Researcher: The target is the uncharacterized acyl-CoA thioester hydrolase ZMO0511 from Zymomonas mobilis: MSNQVTKSDNSEPLAPAGEPAIRVIAMPANTNADGRMFGGWLMGMLDQAAGLVAARHALARVVTVAADSITFHAPVQVGDELSLYARLVKVGRTSMKIEVEGWRRVRHELETIKAISGLFTFVAIDEDRRPCQVPPMNETRLLSDKADK

The starting design is a 73-residue minibinder: SAEEELKAKVETLEKEVRELRAKIAEEVGSQVLLNQAKYRLMWLKAIKKNKNPELVSDAKDELAHFRKSFANS

Predicted starting complex, target first:
């Protein structure tokens, strides 16, 4: 998705910084005959990546209650490296909203391409499967982000 | 129209997945299979507005694939 050259530092879309929540090789068990990965499988990958982030924040079991703004940008082919990036963007009393992006890379290439994105909502649950309160977003992280460049 | 035809195909697939999900819940009770059906519904909802016949065709193939893996489990 390169659409212009500017004098700014970052004129092209790039994969999110940091470690992905999940990185896998796309396997043929979940492809059509042409080698394109099934969309339901991709949704499962997004849900799992977002769930890892939600569970780590909640320090509890979590369940998906919504998936919104799902956007398909490009197919994922069998053999591609697929990296799932997830970040917590909003916290309610028991709920968490998490933005998730899947980025693909052809095996012997450096370029990654955004394949799919969405916004997932999770709720923390206790041992009786009832909603339970989650911690607020990390204020120390916010202060650290402000101090860090 | 071609757009209305694609939307109708997706809505038919959604109905089939919902029926299968209900069957899984009643007869099998597997949370893994329920989640897999849920993911197919999420995808179908996402592509209903896309107007891309290739995505709809792929979704039909995915449902057929899912039925086979469920029947063999």
């Amino acid at each position: 998705m390169s659409n212009q050259v500017t004098k700014s530092d970052n004129s092209e879309p790039l994969a999110p910084a940091g470690e992905p929540a999940i990185r896998v090789i796309a396997m043929p068990a979940n492809t059509n005959a042409d080698g394109r990965m099934f969309g339901g499988w991709l949704m499962g990958m997004l849900d799992q990546a977002a769930g890892l982030v939600a569970a780590r924040h909640a320090l509890a079991r979590v369940v998906t209650v919504a998936a919104d703004s799902i956007t398909f940008h490009a197919p994922v082919q069998v053999g591609d490296e697929l990296s799932l990036y997830a970040r917590l963007v909003k916290v309610g009393r028991t709920s968490m909203k998490i933005e998730v992006e899947g980025w693909r890379r052809v095996r012997h290439e450096l370029e990654t391409i955004k394949a799919i994105s969405g916004l997932f909502t999770f709720v923390a649950i206790d041992e009786d499967r009832r909603p339970c309160q989650v911690p607020p977003m990390n204020e120390t992280r916010l202060l650290s982000d402000k101090a860090d460049k | 129209s071609a757009e209305e035809e694609l939307k109708a195909k997706v809505e038919t697939l959604e109905k089939e997945v919902r029926e299968l999900r209900a069957k899984i819940a009643e007869e099998v009770g597997s949370q893994v299979l329920l989640n897999q059906a849920k993911y197919r519904l999420m995808w179908l909802k996402a592509i209903k507005k896309n107007k891309n016949p290739e995505l709809v065709s792929d979704a039909k193939d995915e449902l057929a694939h899912f039925r086979k893996s469920f029947a063999n489990s």

How does it sit?

Modeller: All structures and outcomes here are computed, and none has been checked by experiment. The binder's second helix lays Tyr39, Met42 and Trp43 around target Met43, with Ala46 against target Ile70. Its third helix brings Asp58, Glu62 and His65 to the target's stretch from Ala29 to Trp41, where a loop leads into a helix. This design is our first template, the running best against which each trial is judged.

Researcher: What does changing the binder's tryptophan 43 to asparagine do?

Modeller: Trp43 rests against target Gly39, Met43 and Phe72. The mutation is predicted to be deleterious and is dropped. Asn43 touches target Gly39, Gly40 and Met43 but misses Phe72, and losing that aromatic contact may be the cost in this setting.

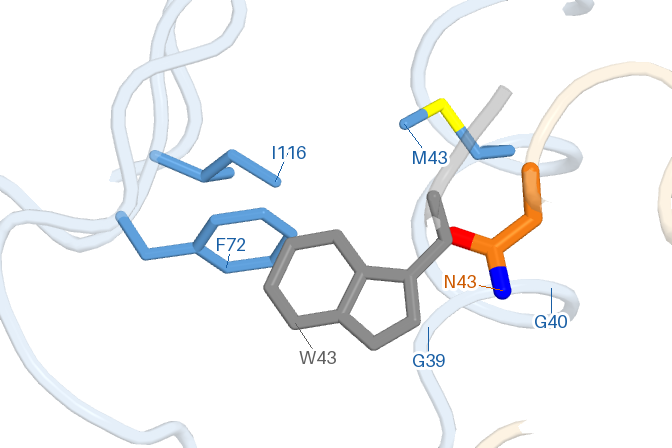
Tryptophan 43 to asparagine near target Gly39, Met43 and Phe72, with the old side chain gray, the new one orange and target residues blue. Dashes in these pictures mark polar contacts in a single prediction; the description keeps to bonds found in a majority of the models.

Researcher: And lysine 38 to serine with methionine 42 to tyrosine?

Modeller: Lys38 grazes target Asp47 and Thr64, while Met42 lies against target Met43 and Ala67. The pair is predicted to be strongly deleterious. No reliable binding pose emerges. A rigid ring may not fit where flexible methionine does, though either mutation could be responsible.

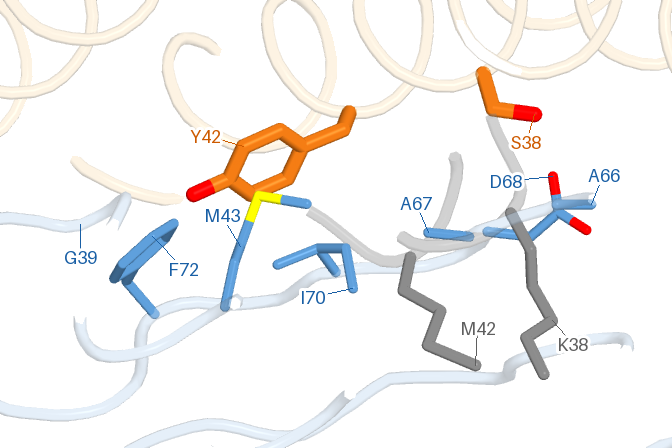
Lysine 38 to serine and methionine 42 to tyrosine near target Met43 and Ala67, with the old binder overlaid on the new pose.

Researcher: What about arginine 40 to alanine with tryptophan 43 to asparagine?

Modeller: Arg40 contacts target Gly40, and Trp43 covers target Gly39, Met43 and Phe72. The prediction is neutral, so the template stays. Ala40 only brushes target Gly40, and Asn43 keeps just Gly39. Binder Ala46 and Ile47 now reach target Phe72, perhaps compensating for the missing ring.

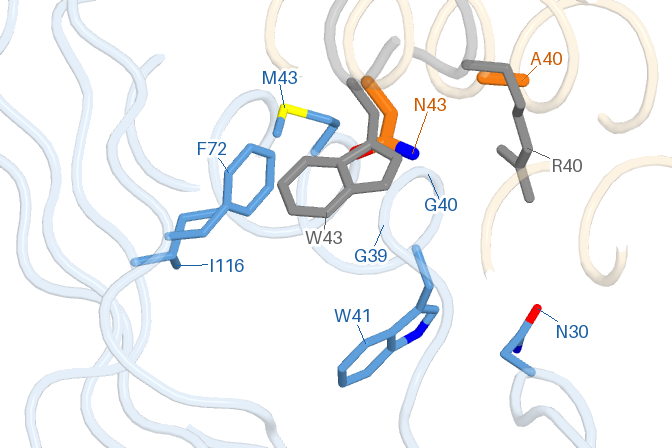
Arginine 40 to alanine and tryptophan 43 to asparagine near target Gly39, Gly40 and Phe72.

Researcher: How does methionine 42 to valine fare?

Modeller: Met42 meets target Met43 and Ala67. Valine is predicted to be deleterious here. It keeps both partners, but binder Leu55 loses target Phe72. A short, beta-branched side chain may fill the space less well and suit the helix less.

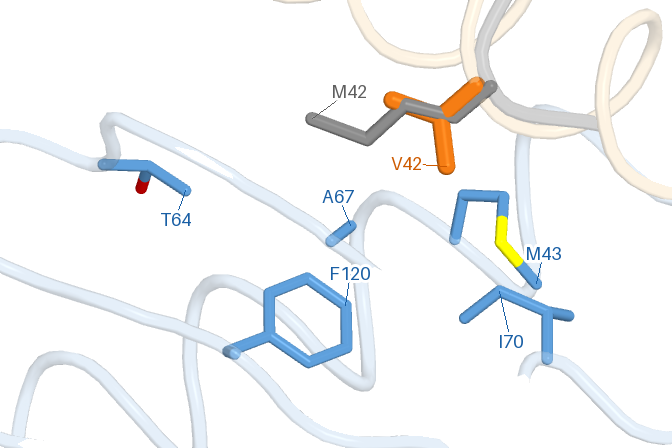
Methionine 42 to valine near target Met43, Ala67 and Phe120.

Researcher: And aspartate 58 to glutamine?

Modeller: Asp58 hydrogen-bonds to target Asn32 and forms a salt bridge with target Arg36. This trial is predicted to be strongly deleterious. The binder can no longer be placed with confidence. Glutamine can hydrogen-bond but is longer and uncharged, which suggests that charge or precise reach matters.

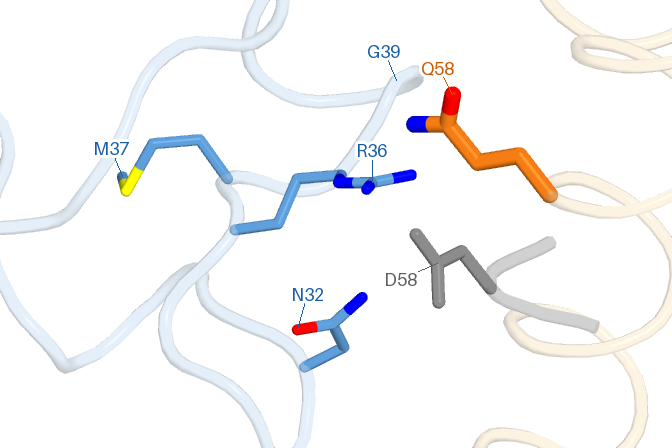
Aspartate 58 to glutamine near target Asn32 and Arg36.

Researcher: What of arginine 21 to glutamate with tryptophan 43 to asparagine?

Modeller: Arg21, in the first helix, has no lasting target contact, while Trp43 touches target Gly39, Met43 and Phe72. Together they are predicted to be neutral, and neither is kept. Glu21 stays clear, and Asn43 meets target Gly39 and Gly40. Target Phe72 gains binder Ala46 and Ile47 but loses Leu55, so gains and losses may cancel.

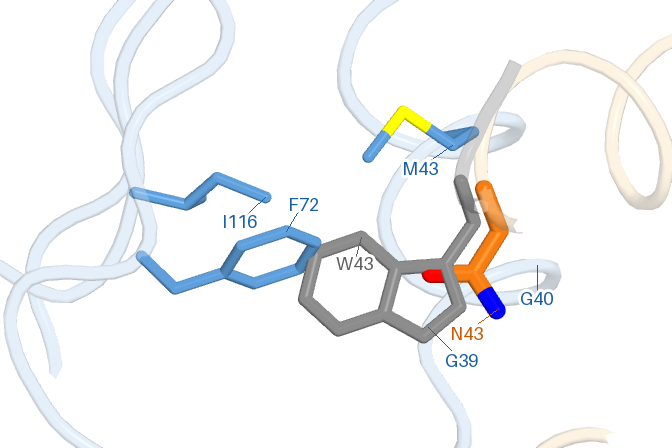
Tryptophan 43 to asparagine near target Gly39, Gly40 and Phe72.

Researcher: And alanine 46 to arginine with aspartate 61 to leucine?

Modeller: Ala46 sits against target Ile70, and Asp61 skims target Phe38. The predicted effect is strongly deleterious. There is no dependable pose to inspect. A long, charged arginine plausibly suits that snug hydrophobic spot poorly, but its effect cannot be separated from the leucine's.

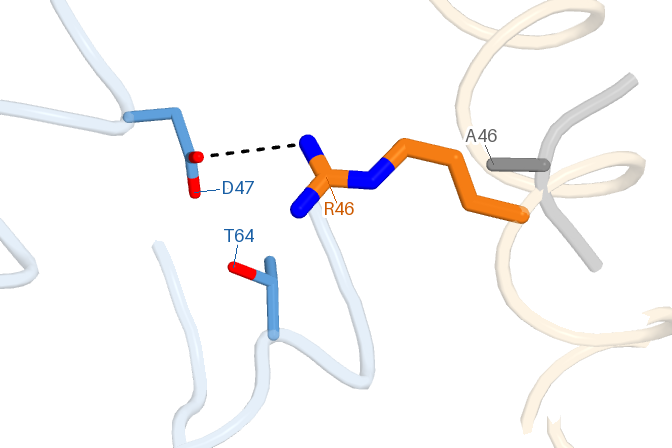
Alanine 46 to arginine near target Asp47 and Thr64, with the old binder overlaid on the new pose.

Researcher: What happens with glutamate 62 to valine?

Modeller: Glu62 leans on target Phe38 and hydrogen-bonds to the backbone of target Gly39, Gly40 and Trp41. Replacing it is predicted to be strongly deleterious. The binder's placement becomes uncertain. The carboxylate probably caps the exposed amides at the start of the target helix, which valine cannot do.

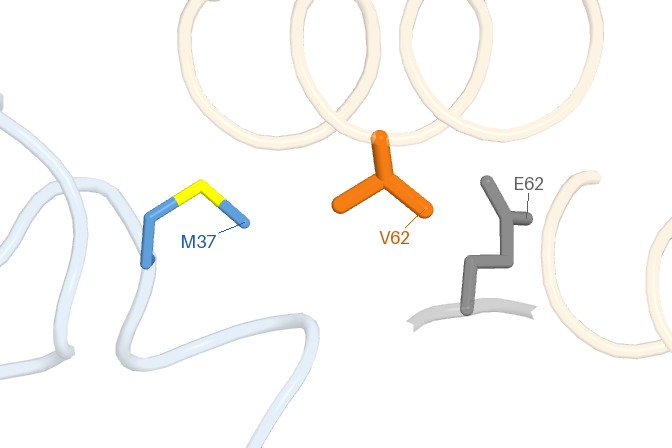
Glutamate 62 to valine near target Met37, with the old binder overlaid on the new pose.

Researcher: And aspartate 58 to valine?

Modeller: Asp58 pairs with target Asn32 and Arg36. Valine, like glutamine, is predicted to be strongly deleterious. Again no trustworthy pose appears. Both replacements remove the negative charge, pointing to the salt bridge as a likely anchor.

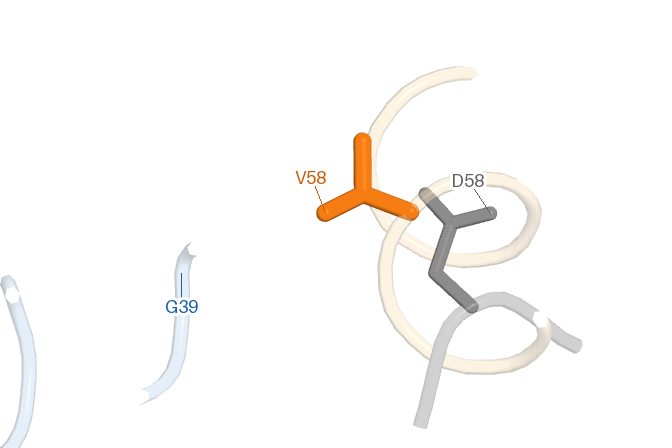
Aspartate 58 to valine near target Gly39, with the old binder overlaid on the new pose.

Researcher: How about alanine 64 to serine with histidine 65 to serine?

Modeller: Ala64 has no regular partner on the target, while His65 touches target Phe38 and hydrogen-bonds to the backbone of target Ala29. The combination is predicted to be neutral and is not adopted. Ser64 stays off the interface and Ser65 retains Phe38, so the bond to Ala29 seems dispensable.

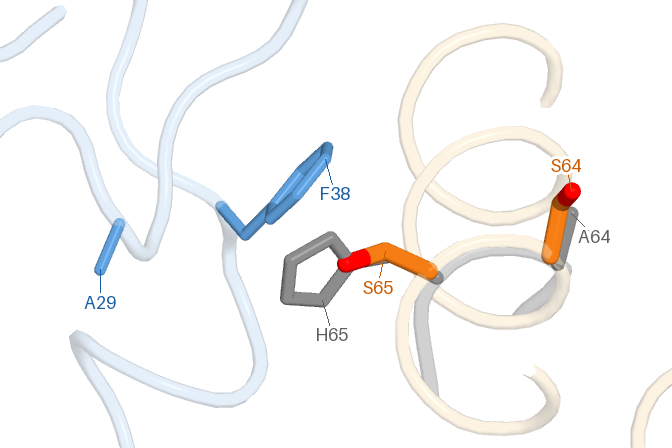
Alanine 64 to serine and histidine 65 to serine near target Ala29 and Phe38.

Researcher: And tyrosine 39 to threonine with alanine 46 to tyrosine?

Modeller: Tyr39 lies across target Gly40, Met43, Gly44 and Asp47, hydrogen-bonding to the last, and Ala46 meets target Ile70. The prediction is strongly deleterious. The complex has no convincing arrangement. Glycines leave a flat helix surface that a ring probably covers better than threonine, and tyrosine at 46 may also crowd the interface.

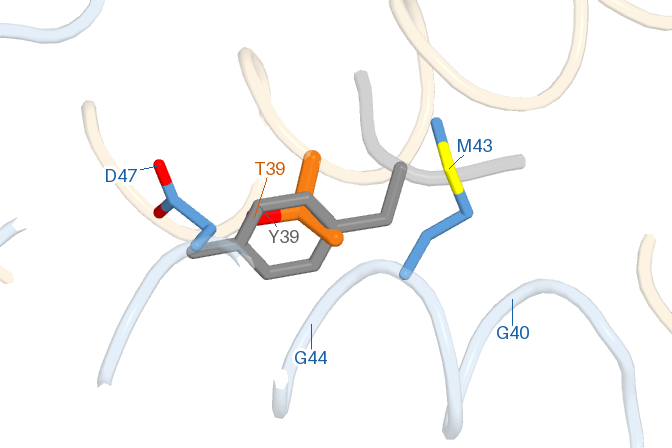
Tyrosine 39 to threonine near target Gly40, Met43, Gly44 and Asp47.

Researcher: What does arginine 40 to valine do?

Modeller: Arg40 rests on target Gly40. This mutation is predicted to be beneficial and enters the template. Val40 hardly reaches that glycine. Binder Asn50 gains a hydrogen bond to the backbone of target Ile70, while binder Glu62 loses its bond to target Trp41. Removing the long side chain may let the helix settle differently.

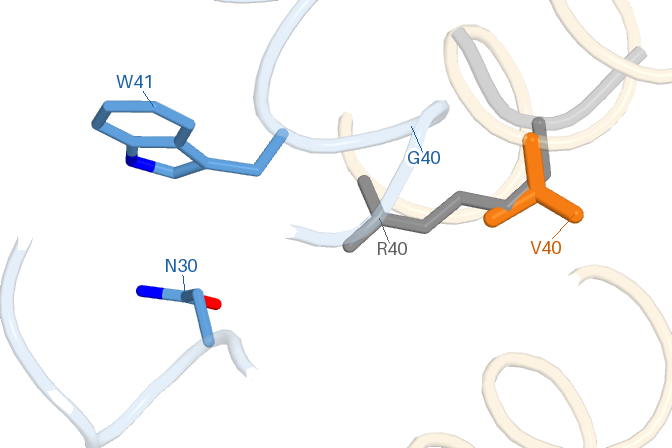
Arginine 40 to valine near target Asn30, Gly40 and Trp41.

Researcher: And glutamine 31 to glutamate with phenylalanine 66 to leucine?

Modeller: Neither residue consistently touches the target. The pair is predicted to be beneficial, and both carry forward. The new residues also stay clear, but binder Glu62 now presses against target Gly40 and regains its backbone bond to Trp41. The effect looks indirect and cannot be assigned to either mutation.

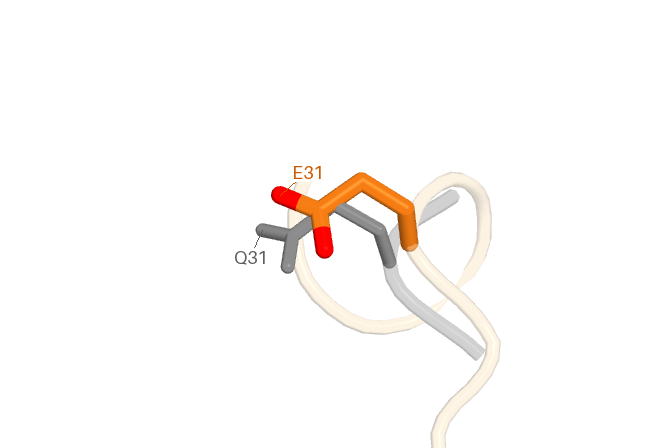
Glutamine 31 to glutamate, with no target residue close enough to draw.

Researcher: What about lysine 38 to histidine?

Modeller: Lys38 lightly touches target Asp47. Histidine is predicted to be deleterious, so lysine stays. His38 makes no stable contact, and binder Trp43 loses target Met43. The shorter, mostly uncharged side chain probably gives up an attraction to the aspartate.

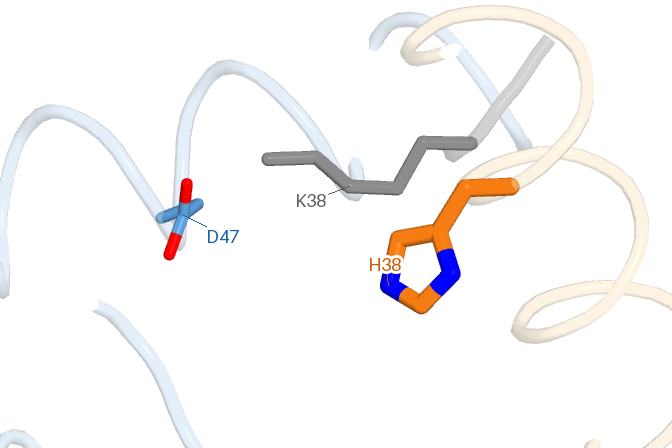
Lysine 38 to histidine near target Asp47.

Researcher: And valine 28 to threonine?

Modeller: Val28 sits in the first helix, off the interface. With a neutral prediction, the template is unchanged. Thr28 is similar in shape and also lacks a target partner, which may be why it matters little.

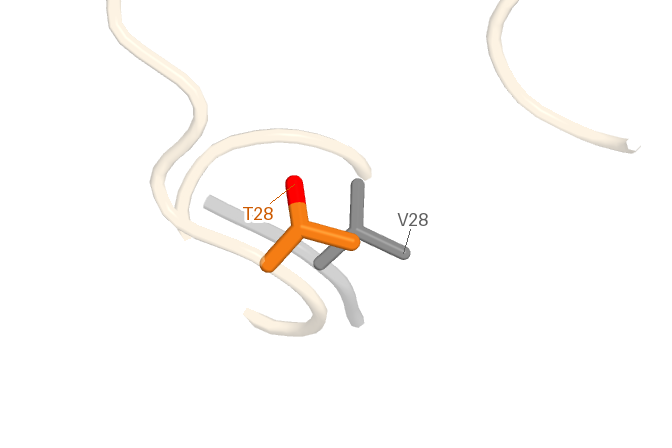
Valine 28 to threonine, with no target residue close enough to draw.

Researcher: How does tyrosine 39 to asparagine with asparagine 50 to valine fare?

Modeller: Tyr39 spans target Gly40, Met43, Gly44 and Asp47, and Asn50 bonds to the backbone of target Ile70. Changing both is predicted to be strongly deleterious. Asn39 reaches only Gly40, Val50 touches Ile70 without the hydrogen bond, and binder Asp58 loses target Asn32. The missing ring is a likely cause, although no trial changes it alone.

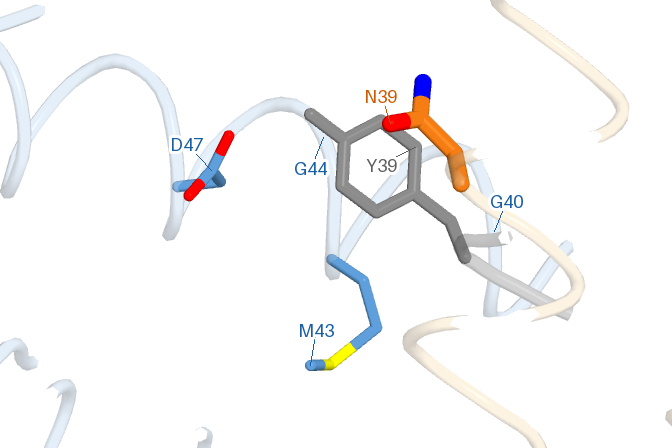
Tyrosine 39 to asparagine near target Gly40, Met43, Gly44 and Asp47.

Researcher: And lysine 7 to arginine with tryptophan 43 to asparagine?

Modeller: Lys7, in the first helix, has no persistent target contact, and Trp43 still meets target Gly39, Met43 and Phe72. This trial is predicted to be slightly beneficial, and both mutations are kept. Arg7 stays clear, and Asn43 touches only Gly39. Binder Met42 picks up target Ala67, and binder Asp61 picks up target Phe38. The contacts do not clearly explain why designs with Asn43 fare differently from one setting to another.

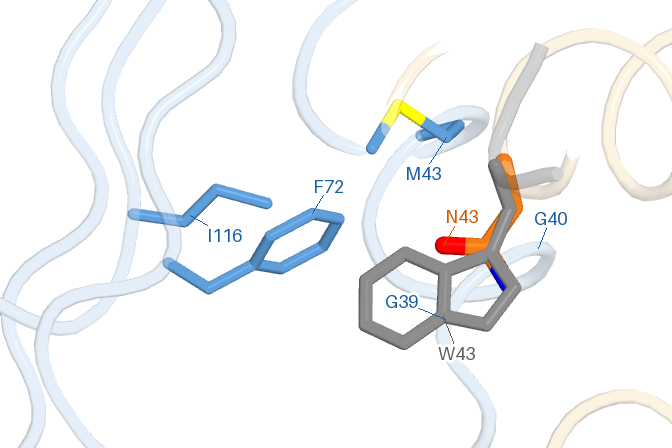
Tryptophan 43 to asparagine near target Gly39, Met43 and Phe72.

Researcher: Which design is best overall?

Modeller: That latest template, whose predicted interface is far better than the starting one. It carries lysine 7 to arginine, glutamine 31 to glutamate, arginine 40 to valine, tryptophan 43 to asparagine and phenylalanine 66 to leucine.

Its sequence is: SAEEELRAKVETLEKEVRELRAKIAEEVGSEVLLNQAKYVLMNLKAIKKNKNPELVSDAKDELAHLRKSFANS

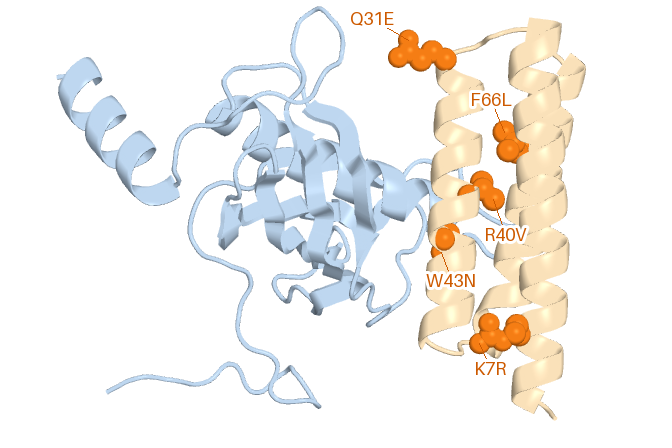
The final complex, with the target pale blue, the binder pale orange and side chains that differ from the start as orange spheres.

Researcher: What does this target want from a binder?

Modeller: On the binder's third helix, the predictions favor acidic anchors: Asp58 for target Asn32 and Arg36, and Glu62 for the backbone at target Gly40 and Trp41. They disfavor removing either carboxylate.

On the second helix, they favor flexible, hydrophobic Met42 against target Met43, Ala67 and Phe120, positive Lys38, which ends up in a salt bridge with target Asp47, and valine over arginine at 40. Paired mutations suggest, less firmly, keeping aromatic Tyr39 over target Gly40 and Gly44, with small Ala46 and hydrogen-bonding Asn50 beside target Ile70.

Binder position 65 appears tolerant, position 43 depends on its setting, and residues outside the interface can still help. The predictions argue against shortening the side chains at 38 and 42 and, more tentatively, against shrinking 39 or adding bulk at 42 or 46.